# An antibody Fv against an archaeal pyridoxamine 5'-phosphate oxidase N-terminal domain-containing protein

Target sequence: MVKFTPKEIKFLKANEGCRVATSADDNPHISPVTYYFEDGYFYFATDYDTKKYFNLKKNKNIAISVDIYNPGKHKGVVVQGVSTFIEKGSEFKRLYDIFYKNFAWVRAMAWKEGEAPFVKITPKKKASWGIG

Starting Fv: VH: EVQLVQSGAEVKKPGSSVKVSCKASGGYSILFFASWVRQAPGQGLEWMGAINVKASTTNYAQKFQGRVTITADESTSTAYMELSSLRSEDTAVYYCARVNVLSRIFDYWGQGTLVTVSS VL: NFMLTQPHSVSESPGKTVTISCTRSSGSIGSGYVQWYQQRPGSAPTTVIYENSKRASGVPDRFSGSIDSSSNSASLTISGLKTEDEADYYCQSFDSSTRKFVFGGGTKLTVL

Modelled complex:
């Protein structure tokens, strides 16, 4: 299991935006998402009719970058891992309640079980810089 | 990229029904959340209803409740809108659109289907 | 169960700035995102602004969107107006309590 340092955990919990990389058929794709970091896992919501959903259905390998870029003071955490979909059940409801509490855009869009999945990222490798 | 292609124009008599189709094609086209919007001549856009194919749920505007039926066939990436008990004021262009669940944007629109209701 | 009200028409000369309003009848304008669509005669609508103020891909930066809580409204602003901007413009939001979509009545923009 990948272990994050206390400073990395603080950084990951203080941010909510990241870049997610997916691929299928040797064609990479990158897109911004809102993430939630909990107990060494990353979670984000996506629509079923997106390139990232299509890619992850074919290839569960995923990468994520959380960074703050300032020239000369760049810092970030990058992770490579595997994805799983959480579409329904108690884990879906738990995650939806967390996202609903923490993110205003979730409250505004208010979707239901079965309408859009969460993606869980299980880290396999990580690296960081500028964190301390 | 993704295209939504609708069935052709129709001329209908009052009291009959019309069923308009909307097929998603191109690239990674999947029609998971489809919506229908109509536009009477010289008038604005009027939302009729939507279907989420994955959730097997429909939602209709109050005005059309009881007259509209929206269905989909996931295997052919096709959505359908059937409007019954047609009246002259149902003469309109009927659009299908793909809706993004997490943003509630209508991001791809069909070309529109003119339905003319005349006696 | 709210309505979005737009002026029926607006007109302005090339090079000038126009603002199209979209007023929400009940509940806060800020409780949902506002999208703006452009529709040219004979064509399907296309997105110009999403999530209140973000431009869709390929939309010139002279298009901007905003919301104002005090007037409970959204605005689409087009600066440096061009004849090609002549179209109908619709605002749209989502009512999370009823899970229904709401369109404004539309505004015809004439460029004179």
């Amino acid at each position: 299991m990948v272990k994050f340092t206390p400073k990395e955990i603080k950084f990951l919990k203080a941010n909510e935006g990241c870049r997610v990389a997916t691929s299928a058929d040797d064609n990479p794709h990158i897109s911004p998402v809102t993430y939630y970091f909990e107990d060494g896992y990353f979670y984000f919501a996506t629509d079923y009719d997106t390139k990232k959903y299509f890619n992850l259905k074919k290839n569960k390998n995923i990468a994520i970058s959380v960074d703050i870029y300032n020239p000369g003071k760049h810092k970030g955490v990058v992770v490579q891992g595997v994805s799983t979909f959480i579409e329904k059940g108690s884990e879906f409801k738990r995650l939806y309640d967390i996202f609903y509490k923490n993110f205003a855009w979730v409250r505004a869009m208010a979707w239901k079980e079965g309408e859009a999945p969460f993606v869980k990222i299980t880290p396999k490798k990580k690296a960081s810089w500028g964190i301390g | 990229e993704v295209q939504l292609v609708q069935s052709g124009a129709e001329v209908k008599k009052p009291g009959s029904s019309v069923k308009v189709s909307c097929k998603a094609s191109g690239g990674y086209s999947i029609l998971f959340f489809a919506s229908w919007v109509r536009q009477a001549p010289g008038q604005g856009l009027e939302w009729m209803g939507a279907i989420n194919v994955k959730a097997s749920t429909t939602n209709y505007a109050q005005k059309f409740q009881g007259r509209v039926t929206i269905t989909a066939d996931e295997s052919t990436s096709t959505a359908y809108m059937e409007l019954s008990s047609l009246r002259s004021e149902d003469t309109a262009v009927y659009y299908c659109a793909r809706v993004n669940v997490l943003s509630r944007i209508f991001d791809y629109w069909g070309q529109g289907t003119l339905v003319t209701v005349s006696s | 169960n709210f309505m979005l009200t737009q002026p029926h028409s607006v007109s302005e000369s090339p090079g000038k700035t126009v603002t199209i309003s979209c007023t929400r009848s009940s509940g806060s304008i800020g409780s949902g995102y506002v999208q703006w669509y452009q529709q040219r005669p004979g064509s399907a609508p296309t997105t110009v602004i999403y999530e209140n103020s973000k431009r869709a891909s390929g939309v010139p930066d002279r298009f901007s969107g905003s919301i104002d809580s005090s007037s409970n409204s959204a605005s689409l602003t087009i600066s440096g107006l061009k004849t090609e901007d002549e179209a109908d413009y619709y605002c749209q939001s989502f009512d999370s309590s009823t899970r229904k979509f709401v369109f404004g009545g539309g505004t015809k923009l004439t460029v004179l």

The site comprised two stretches of the target, roughly Ala45 to Phe54 and Trp105 to Ala116. They combined hydrophobic residues (Trp105, Met109, Trp111) with acidic ones (Asp47, Asp49, Glu115), and the antibody's CDR-H3 reached both. Residues are numbered sequentially along each chain, not by an antibody scheme.

Every structure and outcome here was computed, not measured in an assay. Each mutant was made from the running best, initially the starting Fv, and compared with it.

## CDR-H2 and CDR-L3 at the target's loops

Heavy-chain K54F replaced a CDR-H2 lysine that lay against target Tyr48. Predicted binding with K54F worsened sharply. The complex could not be modelled with confidence, so the cause was uncertain, but a rigid ring may be a poor substitute for a flexible, positive side chain near an acidic loop.

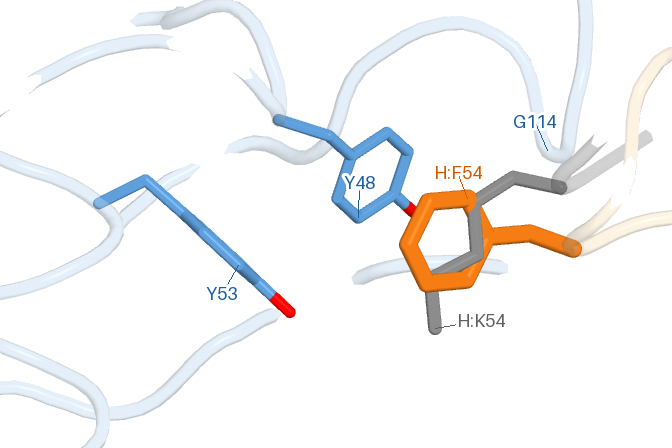
Heavy-chain K54F, with the old side chain in gray, the new one in orange, and target Tyr48, Tyr53 and Gly114 in blue. Only one of the repeated predictions is pictured each time, with dashes for its possible hydrogen bonds; some don't hold up in repeat predictions, and the text doesn't count them.

Light-chain R99D reversed the charge of a CDR-L3 arginine that hydrogen-bonded to the backbone of target Ala110, formed a salt bridge with target Glu115 and rested against the like-charged target Lys112. Next to the running best, this mutant was predicted to bind far worse. No reliable arrangement emerged. Aspartate probably could not supply the hydrogen bond and would repel Glu115, outweighing any attraction to Lys112.

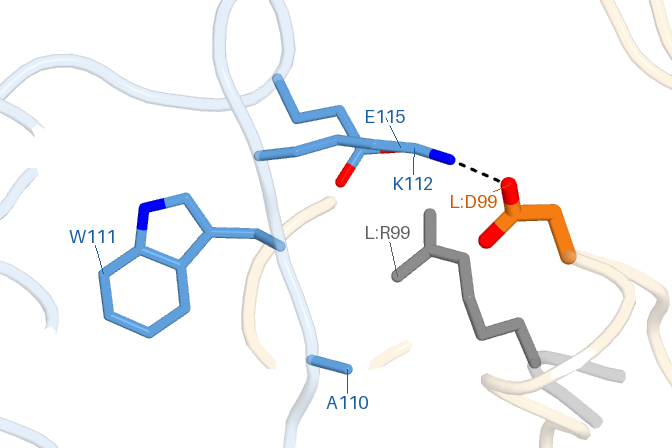
Light-chain R99D with target Ala110, Trp111, Lys112 and Glu115.

Heavy-chain A55R enlarged a CDR-H2 alanine that touched target Gly114 and Glu115. Its computed binding fell far below that of the running best. The arginine kept Gly114 and hydrogen-bonded to the backbone of target Glu113, but heavy-chain Asn52 lost Glu115 and heavy-chain Leu102 lost target Trp105. Accommodating the long side chain may have shifted the interface, at a cost the new contacts did not repay.

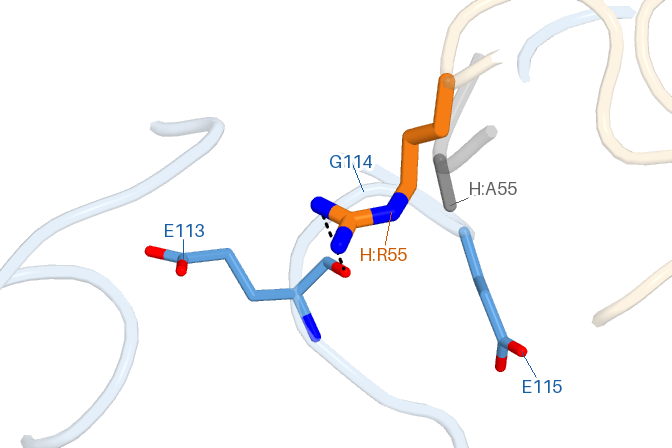
Heavy-chain A55R with target Glu113, Gly114 and Glu115.

## The heavy-chain loops around target Asp47 to Asp49

Heavy-chain F32E put an acid in place of a CDR-H1 ring that sat against target Tyr48 and Asp49. In the prediction, F32E appeared to impair binding severely. The glutamate still reached Tyr48 but not Asp49, which suggested both lost aromatic packing and repulsion between carboxylates.

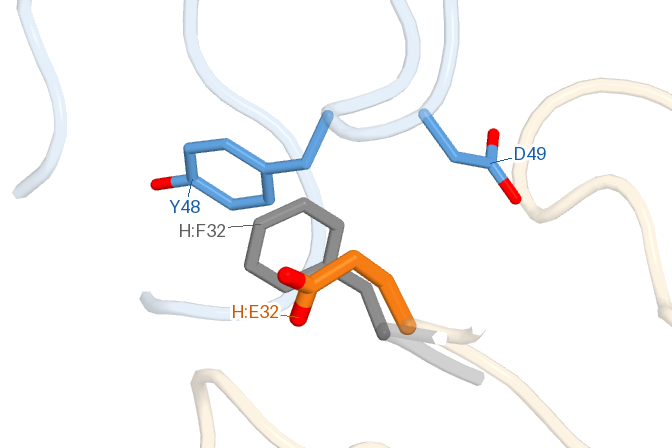
Heavy-chain F32E with target Tyr48 and Asp49.

Heavy-chain V99H changed a CDR-H3 valine that had no lasting contact with the target. Relative to the running best, predicted binding deteriorated. Histidine made no lasting contact either, yet nearby loops changed partners: heavy-chain Ala55 left target Gly114 and Glu115, heavy-chain Asn52 traded Glu115 for the Gly114 backbone, and heavy-chain Phe33 met target Tyr48 and Glu115. The effect was probably indirect, through the way the loops supported one another.

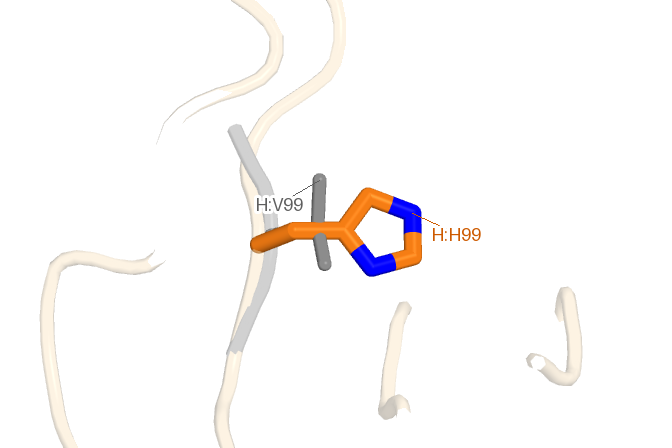
Heavy-chain V99H, with no target residue near enough to be drawn.

Heavy-chain K54L exchanged the lysine beside target Tyr48 for an aliphatic side chain. In this mutant, the modelled interaction was greatly weakened, and the Fv found no dependable placement. With leucine and phenylalanine faring alike, hydrophobic contact alone seemed insufficient here, and lysine's charge or flexibility probably mattered.

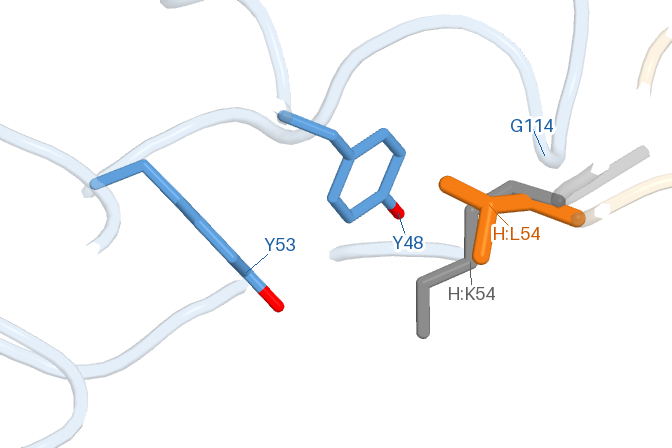
Heavy-chain K54L with target Tyr48, Tyr53 and Gly114.

Heavy-chain L102Y altered the CDR-H3 leucine nestled among target Ala45, Thr46, Asp47, Trp105 and Trp111, its backbone hydrogen-bonded to Asp47. Predicted binding with L102Y worsened drastically. The model was too uncertain to assign new contacts. A pocket that suited leucine probably lacked room for a longer ring with a polar tip.

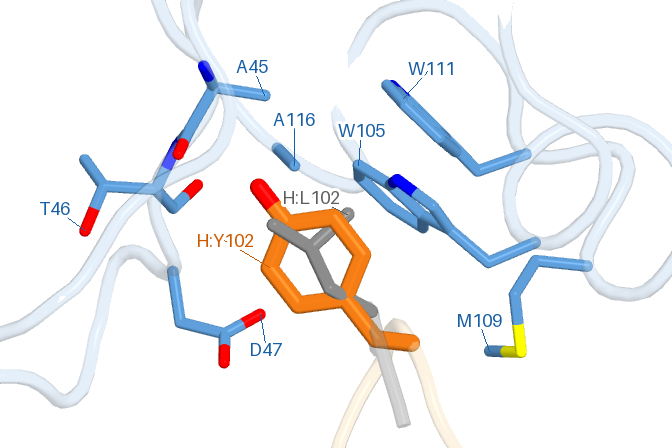
Heavy-chain L102Y with target Ala45, Thr46, Asp47, Trp105, Met109, Trp111 and Ala116.

## The light chain and CDR-H3 around target Arg107 to Ala110

Light-chain S96K lengthened a CDR-L3 serine that only grazed target Arg107, Ala108 and Ala110. The mutant was predicted to bind about as well as the running best and was not carried forward. The lysine hydrogen-bonded to the Arg107 backbone and leaned on Ala110, while, among other shifts, heavy-chain Arg104 lost its hydrogen bond to Ala110. Gains and losses may have cancelled.

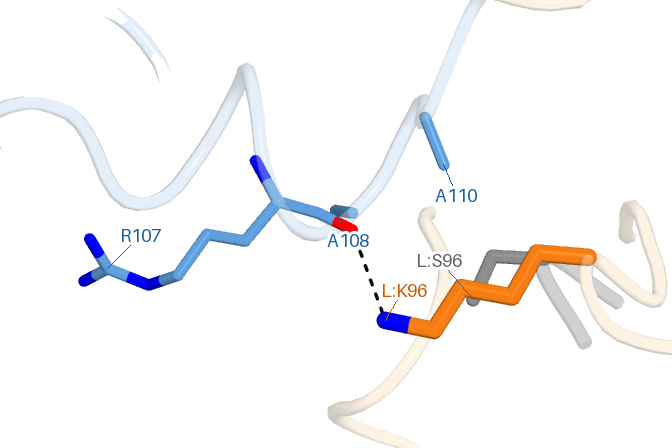
Light-chain S96K with target Arg107, Ala108 and Ala110.

Light-chain S96W placed an indole at the same lightly engaged serine. Its expected binding was far poorer than that of the running best, and no trustworthy complex was obtained. A flexible lysine could presumably bend around the end of the target's helix, whereas a broad, rigid tryptophan could not.

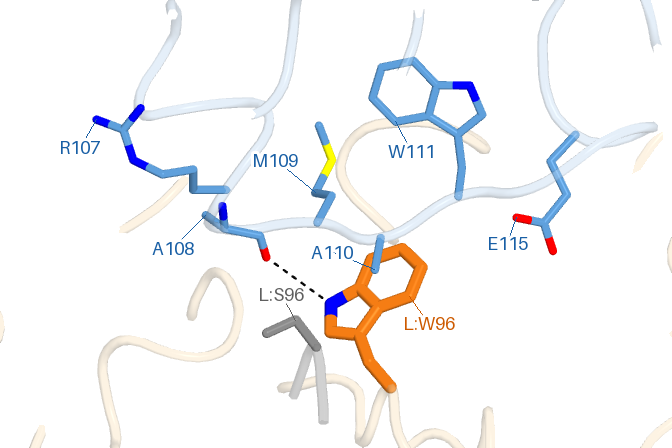
Light-chain S96W with target Arg107 to Trp111 and Glu115.

Light-chain G32F added a ring to a CDR-L1 glycine that brushed target Ala108. G32F appeared to impair modelled binding heavily. With no well-defined complex, contacts could not explain the result. Space may have been tight, or the loop may have needed glycine's backbone freedom.

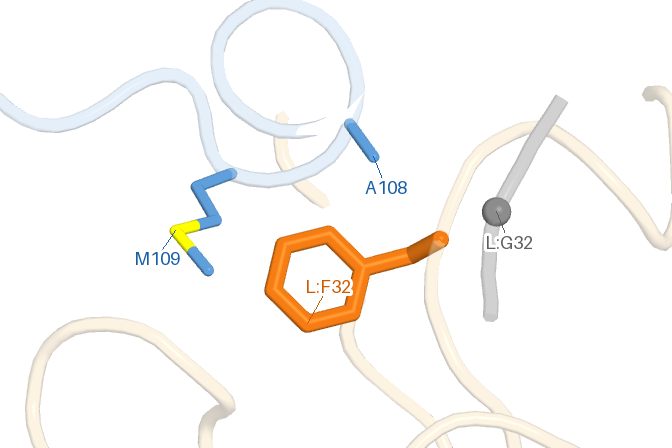
Light-chain G32F with target Ala108 and Met109.

Heavy-chain R104V shortened a CDR-H3 arginine that lay along target Met109 and hydrogen-bonded to the backbones of target Met109 and Ala110. Relative to the running best, computed binding declined. Valine held no steady contact, and heavy-chain Leu102 lost target Trp105. Arginine's reach and hydrogen-bond donors probably helped to seat the loop.

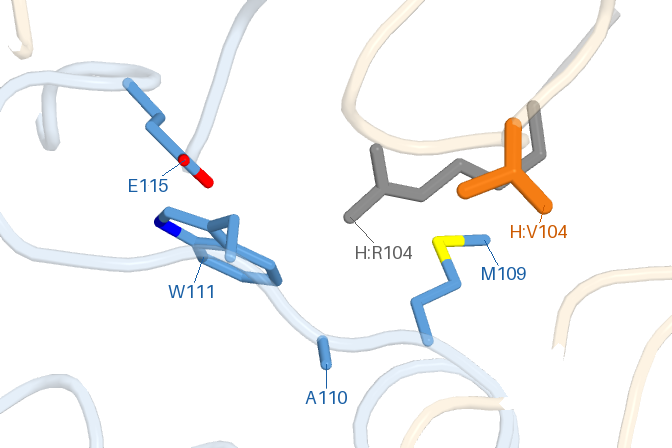
Heavy-chain R104V with target Met109, Ala110, Trp111 and Glu115.

## CDR-H3 and CDR-H1 beside target Asp47 and Asp49

Heavy-chain N100S trimmed a CDR-H3 asparagine that made only glancing contact with target Asp47. In this mutant, the predicted interaction was strengthened, and it became the running best. Serine formed a hydrogen bond to Asp47, with no contacts changed elsewhere. Its short side chain probably placed a donor where the longer amide could not.

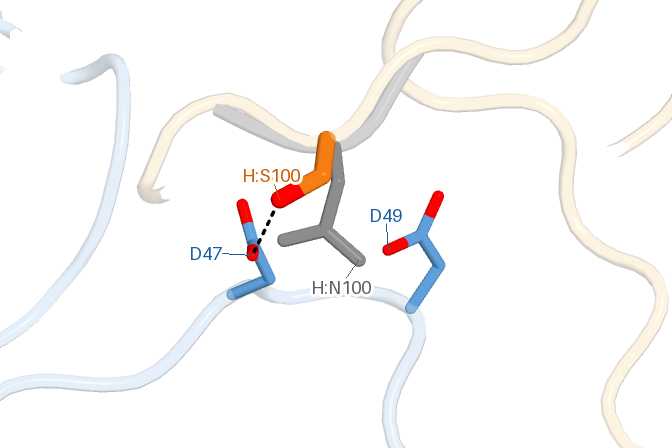
Heavy-chain N100S with target Asp47 and Asp49.

Heavy-chain F33Y, made on the N100S background, added a hydroxyl to a CDR-H1 ring with no persistent target contact. Predicted binding with F33Y held about level, and the substitution was not kept. The tyrosine just reached target Asp49, and heavy-chain Ile30 met target Phe54, but these contacts apparently added little.

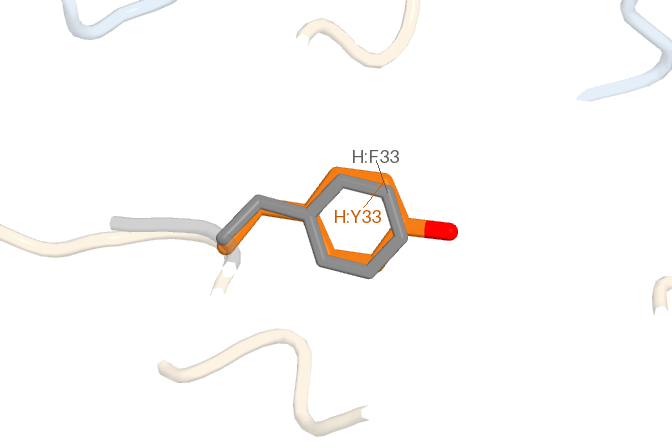
Heavy-chain F33Y, with no target residue close enough to be shown.

## CDR-H2 and CDR-H3 around target Glu115

Heavy-chain N52T swapped a CDR-H2 asparagine resting on target Glu115 for another polar residue. Next to the running best, the mutant was expected to bind about equally well, and it was not retained. Threonine kept the Glu115 contact and seemed to fill much the same role. Heavy-chain Arg104 gained a salt bridge to Glu115, while heavy-chain Ala55 lost that residue and heavy-chain Val101 lost target Ala116.

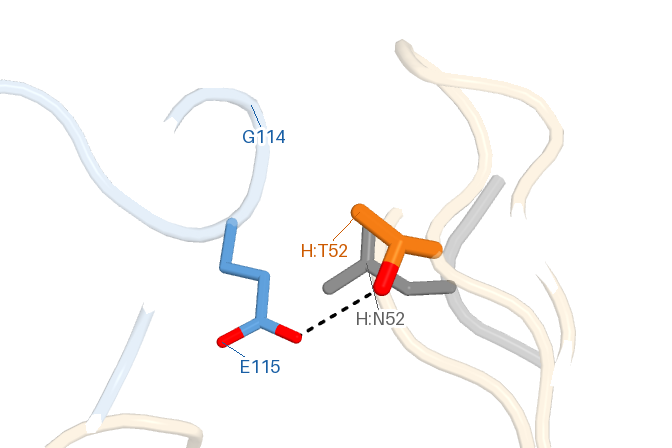
Heavy-chain N52T with target Gly114 and Glu115.

Heavy-chain N52A cut the same asparagine beside target Glu115 back to a methyl group. Its computed binding was better than that of the running best, so it was carried forward with N100S. Alanine only skimmed target Gly114 and Glu115. Glu115 lost contact with heavy-chain Ala55, but met heavy-chain Phe33 and formed a salt bridge with heavy-chain Arg104. The smaller residue may have let the glutamate settle between these partners. The bridge alone was an unlikely explanation, since it had also appeared with A55R, F32E, S96K and N52T.

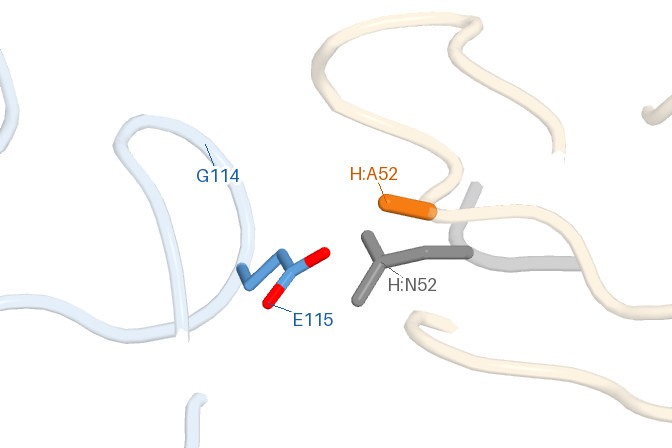
Heavy-chain N52A with target Gly114 and Glu115.

Heavy-chain R104I replaced the arginine that now paired with target Glu115 as well as engaging target Met109 and Ala110. R104I appeared to impair predicted binding greatly. Isoleucine touched Met109 but made neither the backbone hydrogen bonds nor the salt bridge, and light-chain Tyr33 lost Met109. Together with R104V, this suggested that hydrophobic packing could not replace the guanidinium group.

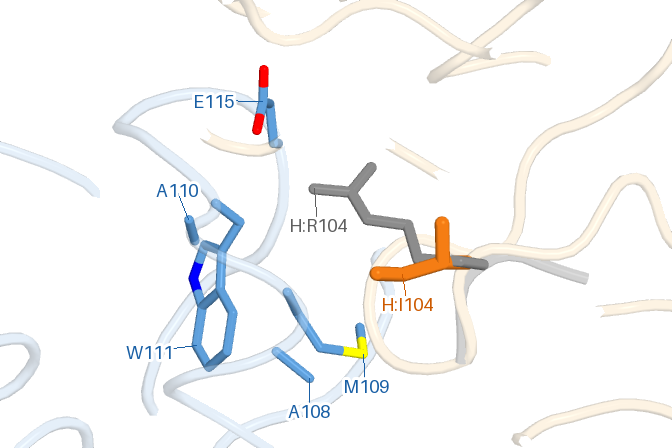
Heavy-chain R104I with target Ala108 to Trp111 and Glu115.

## The whole interface

The best design overall carried heavy-chain N52A/N100S. It was predicted to bind far better than the starting Fv, and its interface was modelled with confidence.

Final Fv: VH: EVQLVQSGAEVKKPGSSVKVSCKASGGYSILFFASWVRQAPGQGLEWMGAIAVKASTTNYAQKFQGRVTITADESTSTAYMELSSLRSEDTAVYYCARVSVLSRIFDYWGQGTLVTVSS VL: NFMLTQPHSVSESPGKTVTISCTRSSGSIGSGYVQWYQQRPGSAPTTVIYENSKRASGVPDRFSGSIDSSSNSASLTISGLKTEDEADYYCQSFDSSTRKFVFGGGTKLTVL

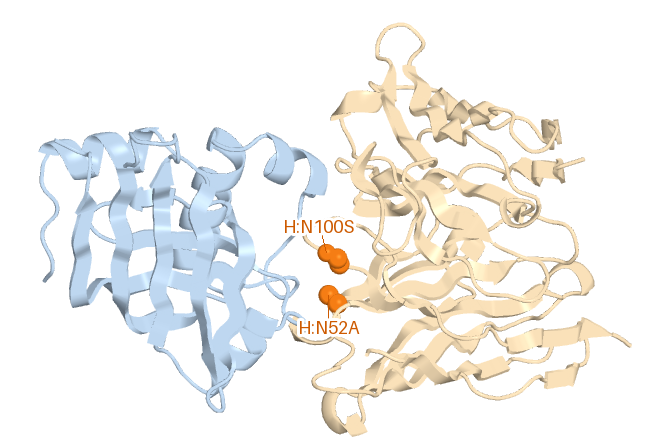
The final complex, with the target in pale blue, the Fv in pale orange and the side chains of heavy-chain N52A/N100S as orange spheres.

The predictions favored an interface centred on CDR-H3. Heavy-chain Val101 and Leu102 supplied aliphatic side chains against the target's tryptophans and backbone hydrogen bonds to target Asp47, while heavy-chain Ser100 added a short donor for the same aspartate. Heavy-chain position 104 called for arginine, which reached both the target backbone and target Glu115.

Around that centre, the predictions favored small residues at heavy-chain 52 and 55, an aromatic ring at heavy-chain 32, lysine at heavy-chain 54, and valine over histidine at heavy-chain 99. Light-chain Tyr33 and Phe94 covered target Met109, though neither was varied. Light-chain 99 preferred arginine to aspartate, even though its only contact in the final model was with target Lys112.

The changes to avoid, on these predictions, were acids facing target Asp49 or Glu115, hydrophobic replacements for heavy-chain Lys54 or Arg104, and large rings at heavy-chain 102 or light-chain 32 and 96. Both predicted gains came from making an asparagine smaller next to a target carboxylate, and none came from adding bulk.